# Substitutions in a nanobody designed against AQUSIP_14800

Target, the bacterial nucleoid-associated protein AQUSIP_14800: MNKPTNDKIGLNEIMKRAQEMQKKLQDIQKQVAEMEITGQSGGGVVKIVMTGQHYAKKVTLDPNLLKEDKSIIEDLIAAAINDATDKIERSLRDKMGGLAGMKMPDGLGDLPK

Starting nanobody, numbered sequentially along its chain: QVQLQESGGGLVQAGGSLRLSCAASGYDVSKRMVGWYRQAPGKEREFVAAIFSGGLTEYADSVKGRFTISRDNAKNTVYLQMNSLKPEDTAVYYCAALGRVGGRYGEYWGQGTQVTVSS

Here is the predicted structure of the unmutated complex.
Amino acid sequence: MNKPTNDKIGLNEIMKRAQEMQKKLQDIQKQVAEMEITGQSGGGVVKIVMTGQHYAKKVTLDPNLLKEDKSIIEDLIAAAINDATDKIERSLRDKMGGLAGMKMPDGLGDLPK
Amino acid sequence: QVQLQESGGGLVQAGGSLRLSCAASGYDVSKRMVGWYRQAPGKEREFVAAIFSGGLTEYADSVKGRFTISRDNAKNTVYLQMNSLKPEDTAVYYCAALGRVGGRYGEYWGQGTQVTVSS
């Protein structure tokens, strides 16, 4: 079947690889849109479920939290969103790293000090 | 600047008691949330207890009825009274406070204090 030179076959293979890469990226985008990550704060008194695209799907507040000052509730919500965001970003690195062969960080970090 | 310093850890026999202290500076424990977390070797850090400004307390199921979180506003200090200790309570215990870090909300952490419960 091949090919006195790589010109024609090489071009066809490049186009095929491009189409396969496009499909693979579409599959990753679908996985990201469907994944659900739960962020939490205050030992779970606030829980927020977010998609890999950072859309919120559900917010859960412990009923006893509603007795706390408004500013505490607002801070806990912000912290839960940031927790979910950090978890989503780690999961995305895992998907992209596994695909591209990238190495994972240790998971201990330069998180807040 | 927020700083949290844990103390009160040590070696204790099963069934014994310890009281951990978390002294805070740059952070008013009476106005905010303070919590305790622990990490056993080879395990992920887990929530233990939290106290909120309005007096709400929350506990992990594994410590309910055995541990009590409290605070002393005059000393700007939060305590964890640990009773009926079990070997599975062995861990490094961290004090954590809710606040802003680098422009985002998150938890500040102390350096931890070791608790070892022998059988």

All structures and binding effects described here, however plausible, are computed predictions rather than measurements.

Candidate 1. If p.Phe52Asp is applied to the binder, predicted binding falls sharply. In CDR2, Phe52 rests against target Gly42, Val45, Glu68 and Leu76, whereas the variant cannot be placed on the target reliably. Aspartate probably fails by removing a broad nonpolar surface and bringing negative charge near target Glu68. The starting design remains the reference, meaning the best design so far.

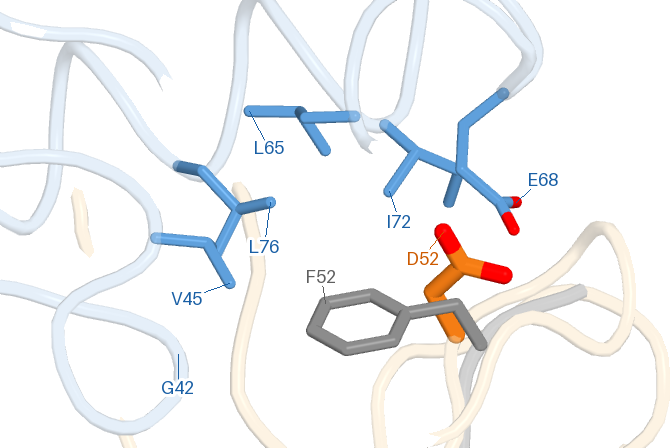
The p.Phe52Asp variant is overlaid on the earlier pose, with the old side chain gray, the new one orange, and target residues including Val45, Glu68 and Leu76 blue. Throughout, dashed lines are the polar contacts of just the one model drawn; a bond that most other predictions lack is treated as absent in the text.

Candidate 2. Given p.Tyr105Met, the binder is expected to bind the target better. This CDR3 position keeps its packing against helical target residues Asp75, Ala78 and Ala79 and its backbone hydrogen bond to Asn82, while giving up tyrosine's hydrogen bond to Asp75. Flexible, uncharged methionine may fit over the small alanines better than a rigid ring. The substitution is carried forward.

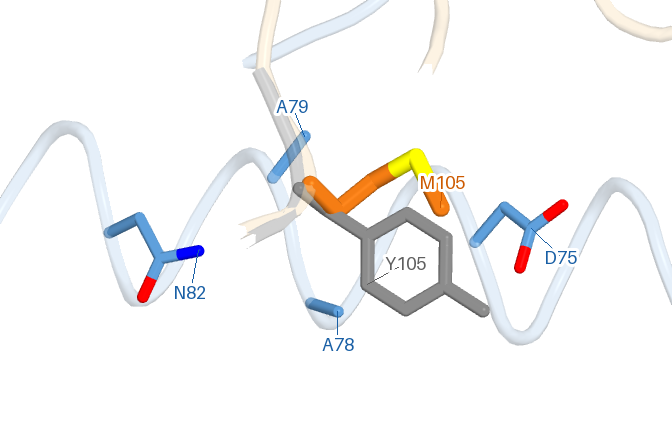
Substitution p.Tyr105Met is shown with target Asp75, Ala78, Ala79 and Asn82.

Candidate 3. In the p.Glu58His variant, predicted recognition of the target improves. In CDR2, Glu58 touches target Val45 but lies near the similarly charged Asp62. Histidine retains the Val45 contact, packs against target Gly43 and hydrogen-bonds to its backbone, and presumably relieves the repulsion. Elsewhere, binder Phe47 and Glu107 engage target Gly42 as binder Met33 withdraws, and binder Arg104 forms a salt bridge with target Asp86. This candidate becomes the reference.

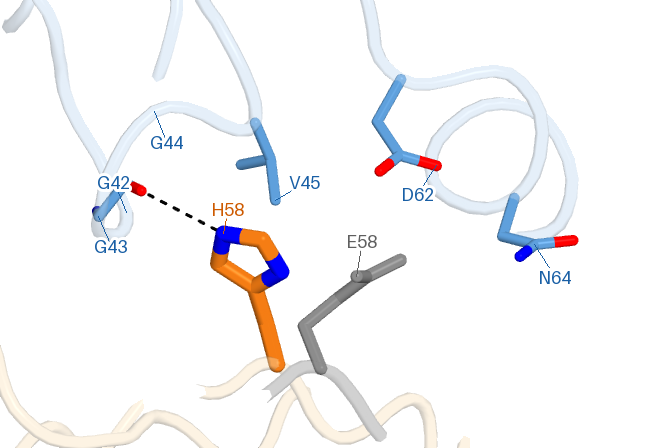
Substitution p.Glu58His is shown with target Gly43, Val45 and Asp62.

Candidate 4. Against the reference, p.Leu56Trp likely ties on predicted binding. Leu56 in CDR2 lies against target Asn64, Leu65 and Glu68, and tryptophan also reaches Val45. That gain may be offset because binder Phe52 leaves target Leu76 and binder Gly55 loses its backbone hydrogen bond to target Glu68. Leucine stays.

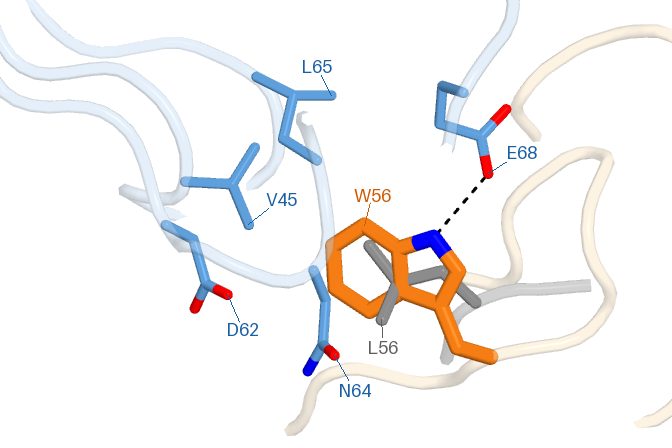
Substitution p.Leu56Trp is shown with target Val45, Asn64, Leu65 and Glu68.

Candidate 5. Under p.Gly55Lys, modelled affinity stays about level. The backbone of this CDR2 glycine hydrogen-bonds to target Glu68, whereas lysine only grazes that residue. The opposite charges form no salt bridge, and glycine is retained.

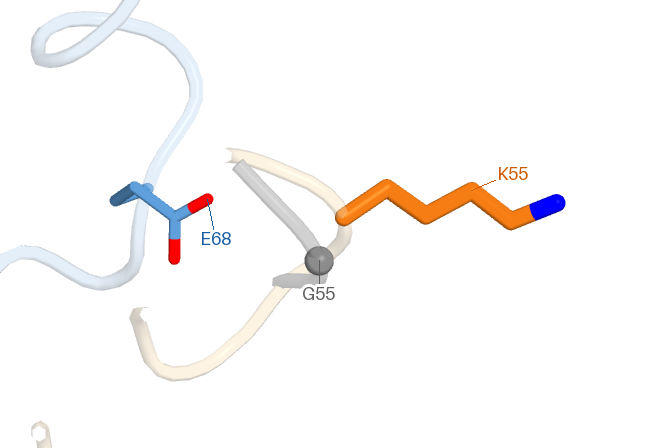
Substitution p.Gly55Lys is shown with target Glu68.

Candidate 6. If p.Met105Phe is applied, binding is expected to go down. Phenylalanine still meets target Asp75 and Ala78 but loses the Ala79 contact and the backbone hydrogen bond to Asn82. Binder Glu107 also loses its bond to target Gly42, which binder Met33 now touches. As with tyrosine, a ring seems to suit this helix less well than methionine, which is kept.

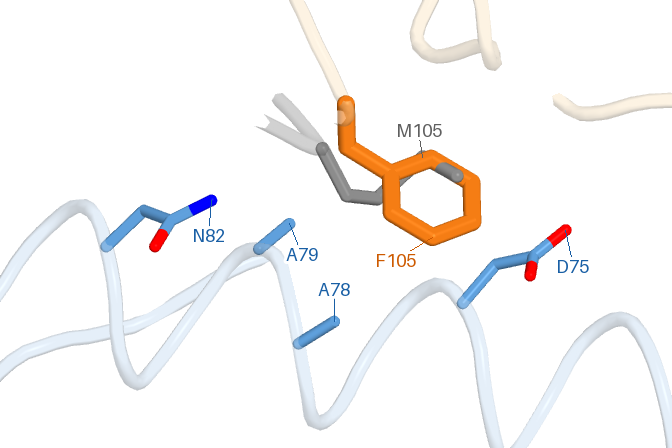
Substitution p.Met105Phe is shown with target Asp75, Ala78, Ala79 and Asn82.

Candidate 7. Given p.Leu98Tyr, the binder is predicted to bind far worse. Leu98 in CDR3 sits against target Asp75 and Leu76, and tyrosine keeps only the latter. The pose shifts: binder Phe52 leaves target Leu76, and binder Gly55 and Leu56 lose their backbone hydrogen bonds to target Glu68, although binder Met33 reaches target Gly42. The larger side chain probably lacks room, and it is rejected.

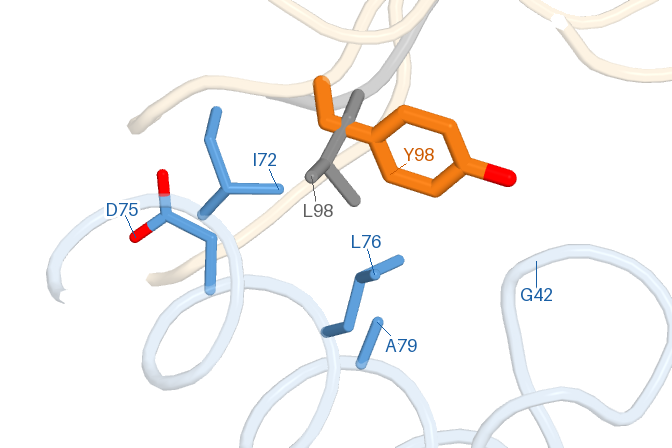
Substitution p.Leu98Tyr is shown with target Ile72, Asp75, Leu76 and Ala79.

Candidate 8. In the p.Glu107Tyr variant, computed recognition is better than in the reference. Both CDR3 residues hydrogen-bond to the backbone of target Gly42, so the contacts do not explain the gain. Removing a negative charge from a binder that faces an acidic site may contribute. The substitution joins the reference.

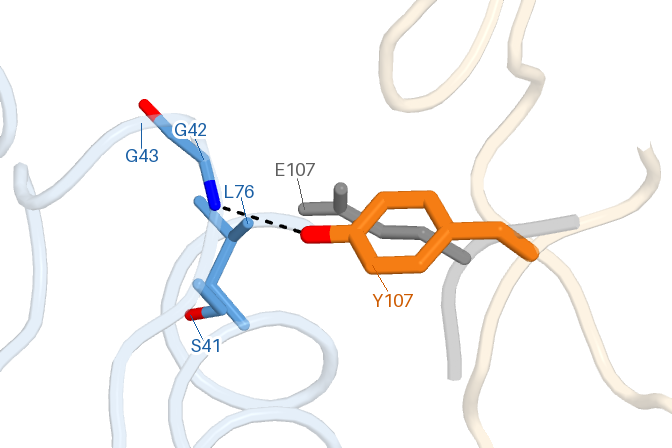
Substitution p.Glu107Tyr is shown with target Ser41, Gly42, Gly43 and Leu76.

Candidate 9. Against the reference, p.Arg32Ser is expected to come out about even. Arg32 in CDR1 contacts target Ile72 and forms a salt bridge with Asp75, while the short serine merely brushes Ile72. The salt bridge therefore appears to add little net benefit. The reference is unchanged.

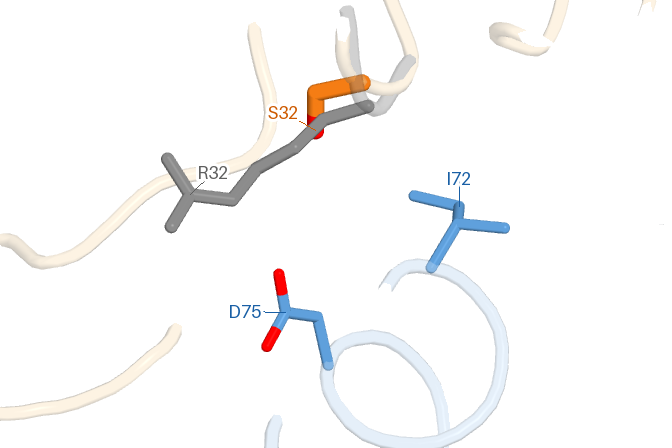
Substitution p.Arg32Ser is shown with target Ile72 and Asp75.

Candidate 10. Under p.Ser53Arg, predicted affinity hardly moves. This CDR2 position exchanges a hydrogen bond to target Glu68 for a salt bridge with neighbouring Asp69, and binder Arg32 adds packing against target Asp75. The polar contacts may be of similar value. Serine stays.

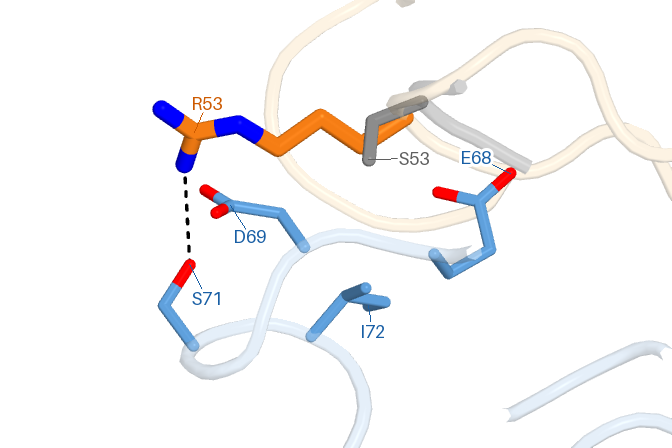
Substitution p.Ser53Arg is shown with target Glu68, Asp69, Ser71 and Ile72.

Candidate 11. If p.Ser53His is applied, modelled binding stays essentially flat. Histidine gives up serine's bond to target Glu68, hydrogen-bonds to Asp69, and lies against Asp69 and Ile72. The new contacts again seem only to replace the old, and the substitution is not adopted.

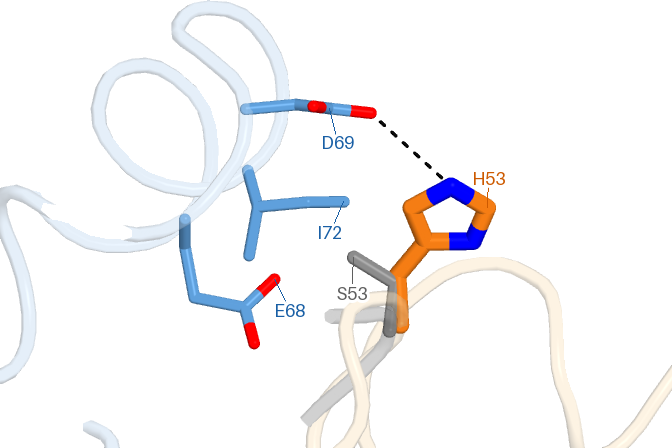
Substitution p.Ser53His is shown with target Glu68, Asp69 and Ile72.

Candidate 12. Given p.Met33Trp, the binder is predicted to bind less well. Met33 in CDR1 only skims target Gly42, Ile72 and Leu76. Tryptophan settles against Gly42, but binder Phe52 loses both Gly42 and Leu76, and binder Gly55 loses its bond to target Glu68. The bulky ring probably crowds Phe52, outweighing a new salt bridge from binder Glu44 to target Arg90 and a backbone bond from binder Ser53 to target Glu68. Methionine is retained.

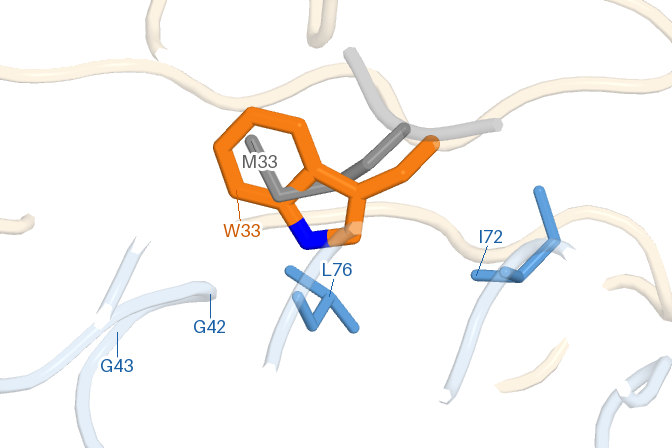
Substitution p.Met33Trp is shown with target Gly42, Gly43, Ile72 and Leu76.

Candidate 13. In the p.Gly54Gln variant, predicted recognition roughly equals that of the reference. Glutamine preserves this CDR2 position's backbone hydrogen bond to target Glu68, packs against Glu68 and Asp69, and hydrogen-bonds to Asp69. Binder Ser53 also gains bonds to both. The cost of ordering and desolvating polar groups may cancel these additions. Glycine stays.

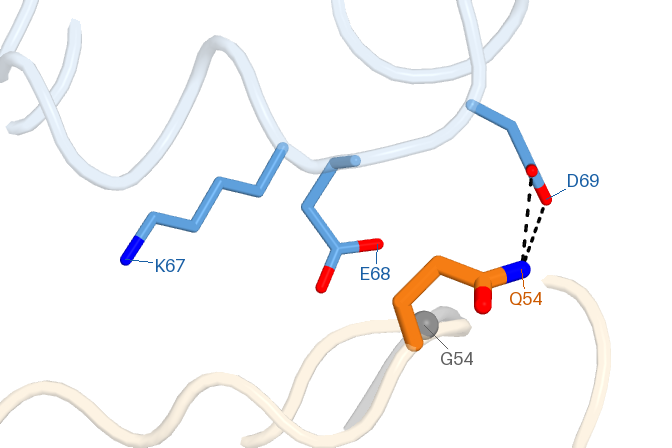
Substitution p.Gly54Gln is shown with target Lys67, Glu68 and Asp69.

Candidate 14. Against the reference, p.Leu56Phe likely ties on modelled binding. Phenylalanine keeps leucine's contacts with target Asn64 and Glu68, including the backbone hydrogen bond, and adds Val45 and Leu65. As with tryptophan, extra nonpolar surface appears tolerated but unrewarded, and leucine is kept.

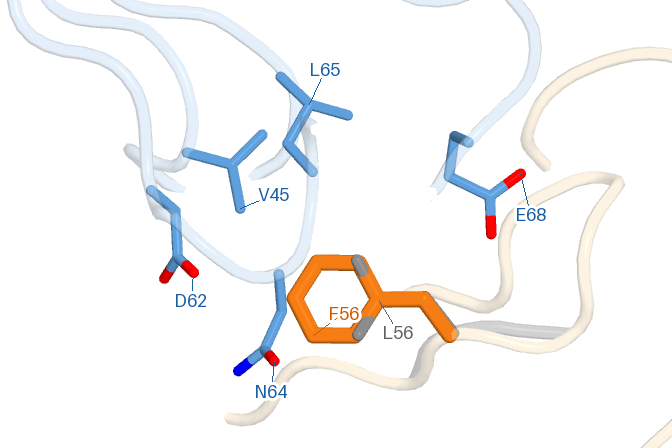
Substitution p.Leu56Phe is shown with target Val45, Asn64, Leu65 and Glu68.

Candidate 15. Under p.His58Phe, computed affinity is about unchanged. Phenylalanine covers target Gly43 and Val45 as histidine does, but cannot make the hydrogen bond to the Gly43 backbone. That bond thus seems dispensable. Histidine remains in the reference.

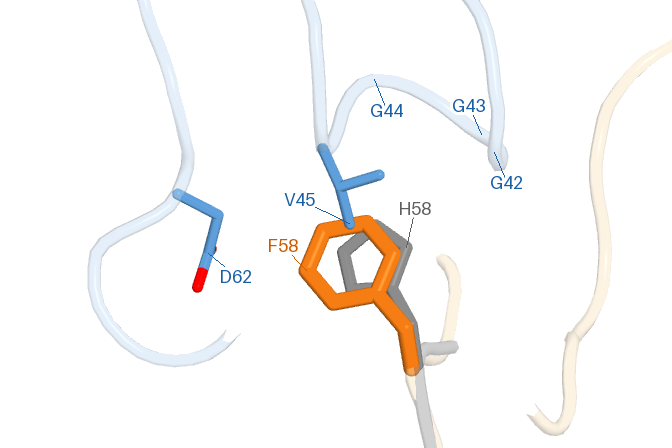
Substitution p.His58Phe is shown with target Gly43, Val45 and Asp62.

Candidate 16. If p.His58Asn is applied, binding is expected to hold steady. Asparagine touches target Val45 and hydrogen-bonds to the backbones of Gly42 and Gly43, without histidine's packing against Gly43. Because histidine, phenylalanine and asparagine fare alike, the earlier gain probably comes from removing glutamate's charge near target Asp62. The reference stands.

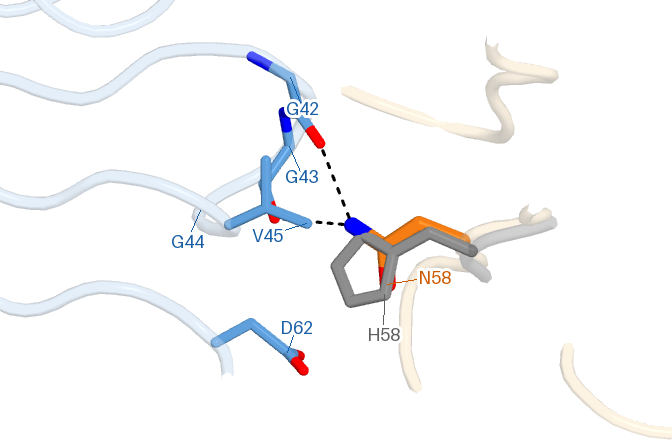
Substitution p.His58Asn is shown with target Gly42, Gly43, Val45 and Asp62.

Candidate 17. Given p.Ser53Lys, the binder is expected to bind much as before. Lysine replaces serine's bond to target Glu68 with packing and a salt bridge at Asp69, plus a hydrogen bond to Ser71. Like arginine and histidine, it changes partners without evident benefit, so serine is retained.

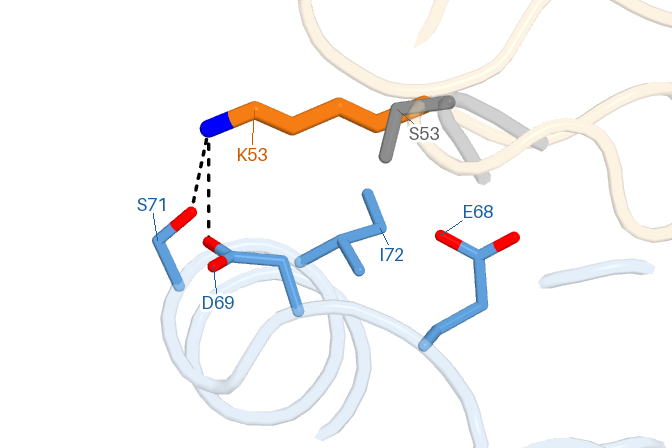
Substitution p.Ser53Lys is shown with target Glu68, Asp69 and Ser71.

Candidate 18. In the p.Met105Arg variant, predicted recognition is far poorer. Arginine keeps methionine's contacts with target Asp75, Ala78, Ala79 and Asn82 and adds a salt bridge with Asp75. Binder Phe52 leaves target Gly42, while binder Ser53 gains a backbone bond to target Glu68. These contacts do not explain so large a loss, which may reflect the cost of burying charge against the alanines. Methionine stays.

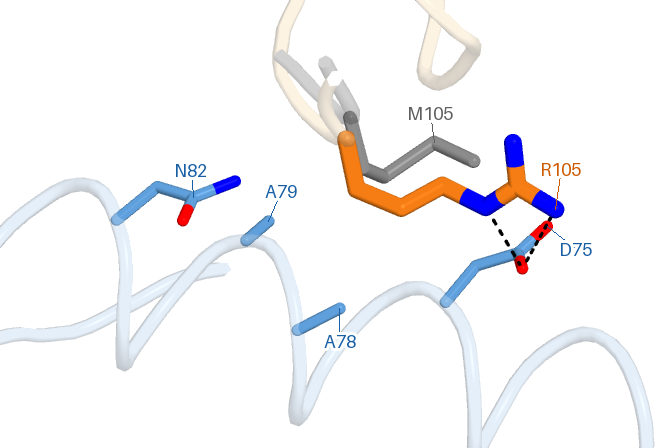
Substitution p.Met105Arg is shown with target Asp75, Ala78, Ala79 and Asn82.

The best design overall is candidate 8, carrying p.Glu58His + p.Tyr105Met + p.Glu107Tyr. Its interface is modelled with confidence, and it is predicted to bind far better than the starting nanobody.

Final sequence: QVQLQESGGGLVQAGGSLRLSCAASGYDVSKRMVGWYRQAPGKEREFVAAIFSGGLTHYADSVKGRFTISRDNAKNTVYLQMNSLKPEDTAVYYCAALGRVGGRMGYYWGQGTQVTVSS

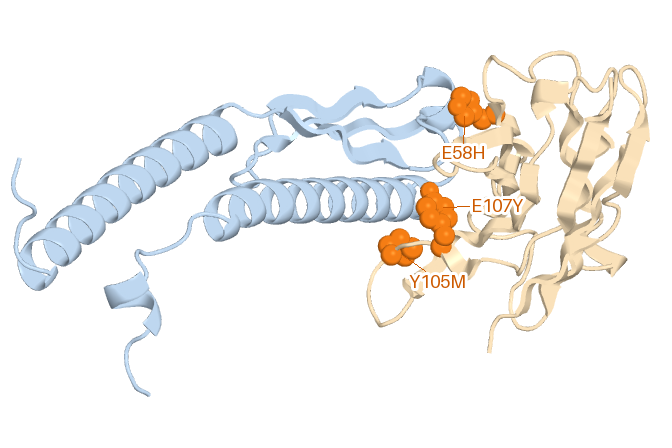
The final complex shows the target in pale blue and the binder in pale orange, with side chains that differ from the start as orange spheres.

Against this target, the predictions favor well-fitted nonpolar side chains at three binder positions: aromatic Phe52 across target Gly42, Val45 and Leu76, compact Leu98 against target Asp75 and Leu76, and flexible Met105 over target Ala78 and Ala79. They also favor an uncharged residue at binder position 58, near target Asp62, and tyrosine over glutamate at 107. The backbone of binder residues 54 to 56 holds target Glu68, while positions 32 and 53 to 56 accept the tested substitutions without predicted gain, even where contacts are added. The choices to avoid in the binder are acidic residues at 52 and 58, bulky rings at 33 and 98, and rings or arginine at 105.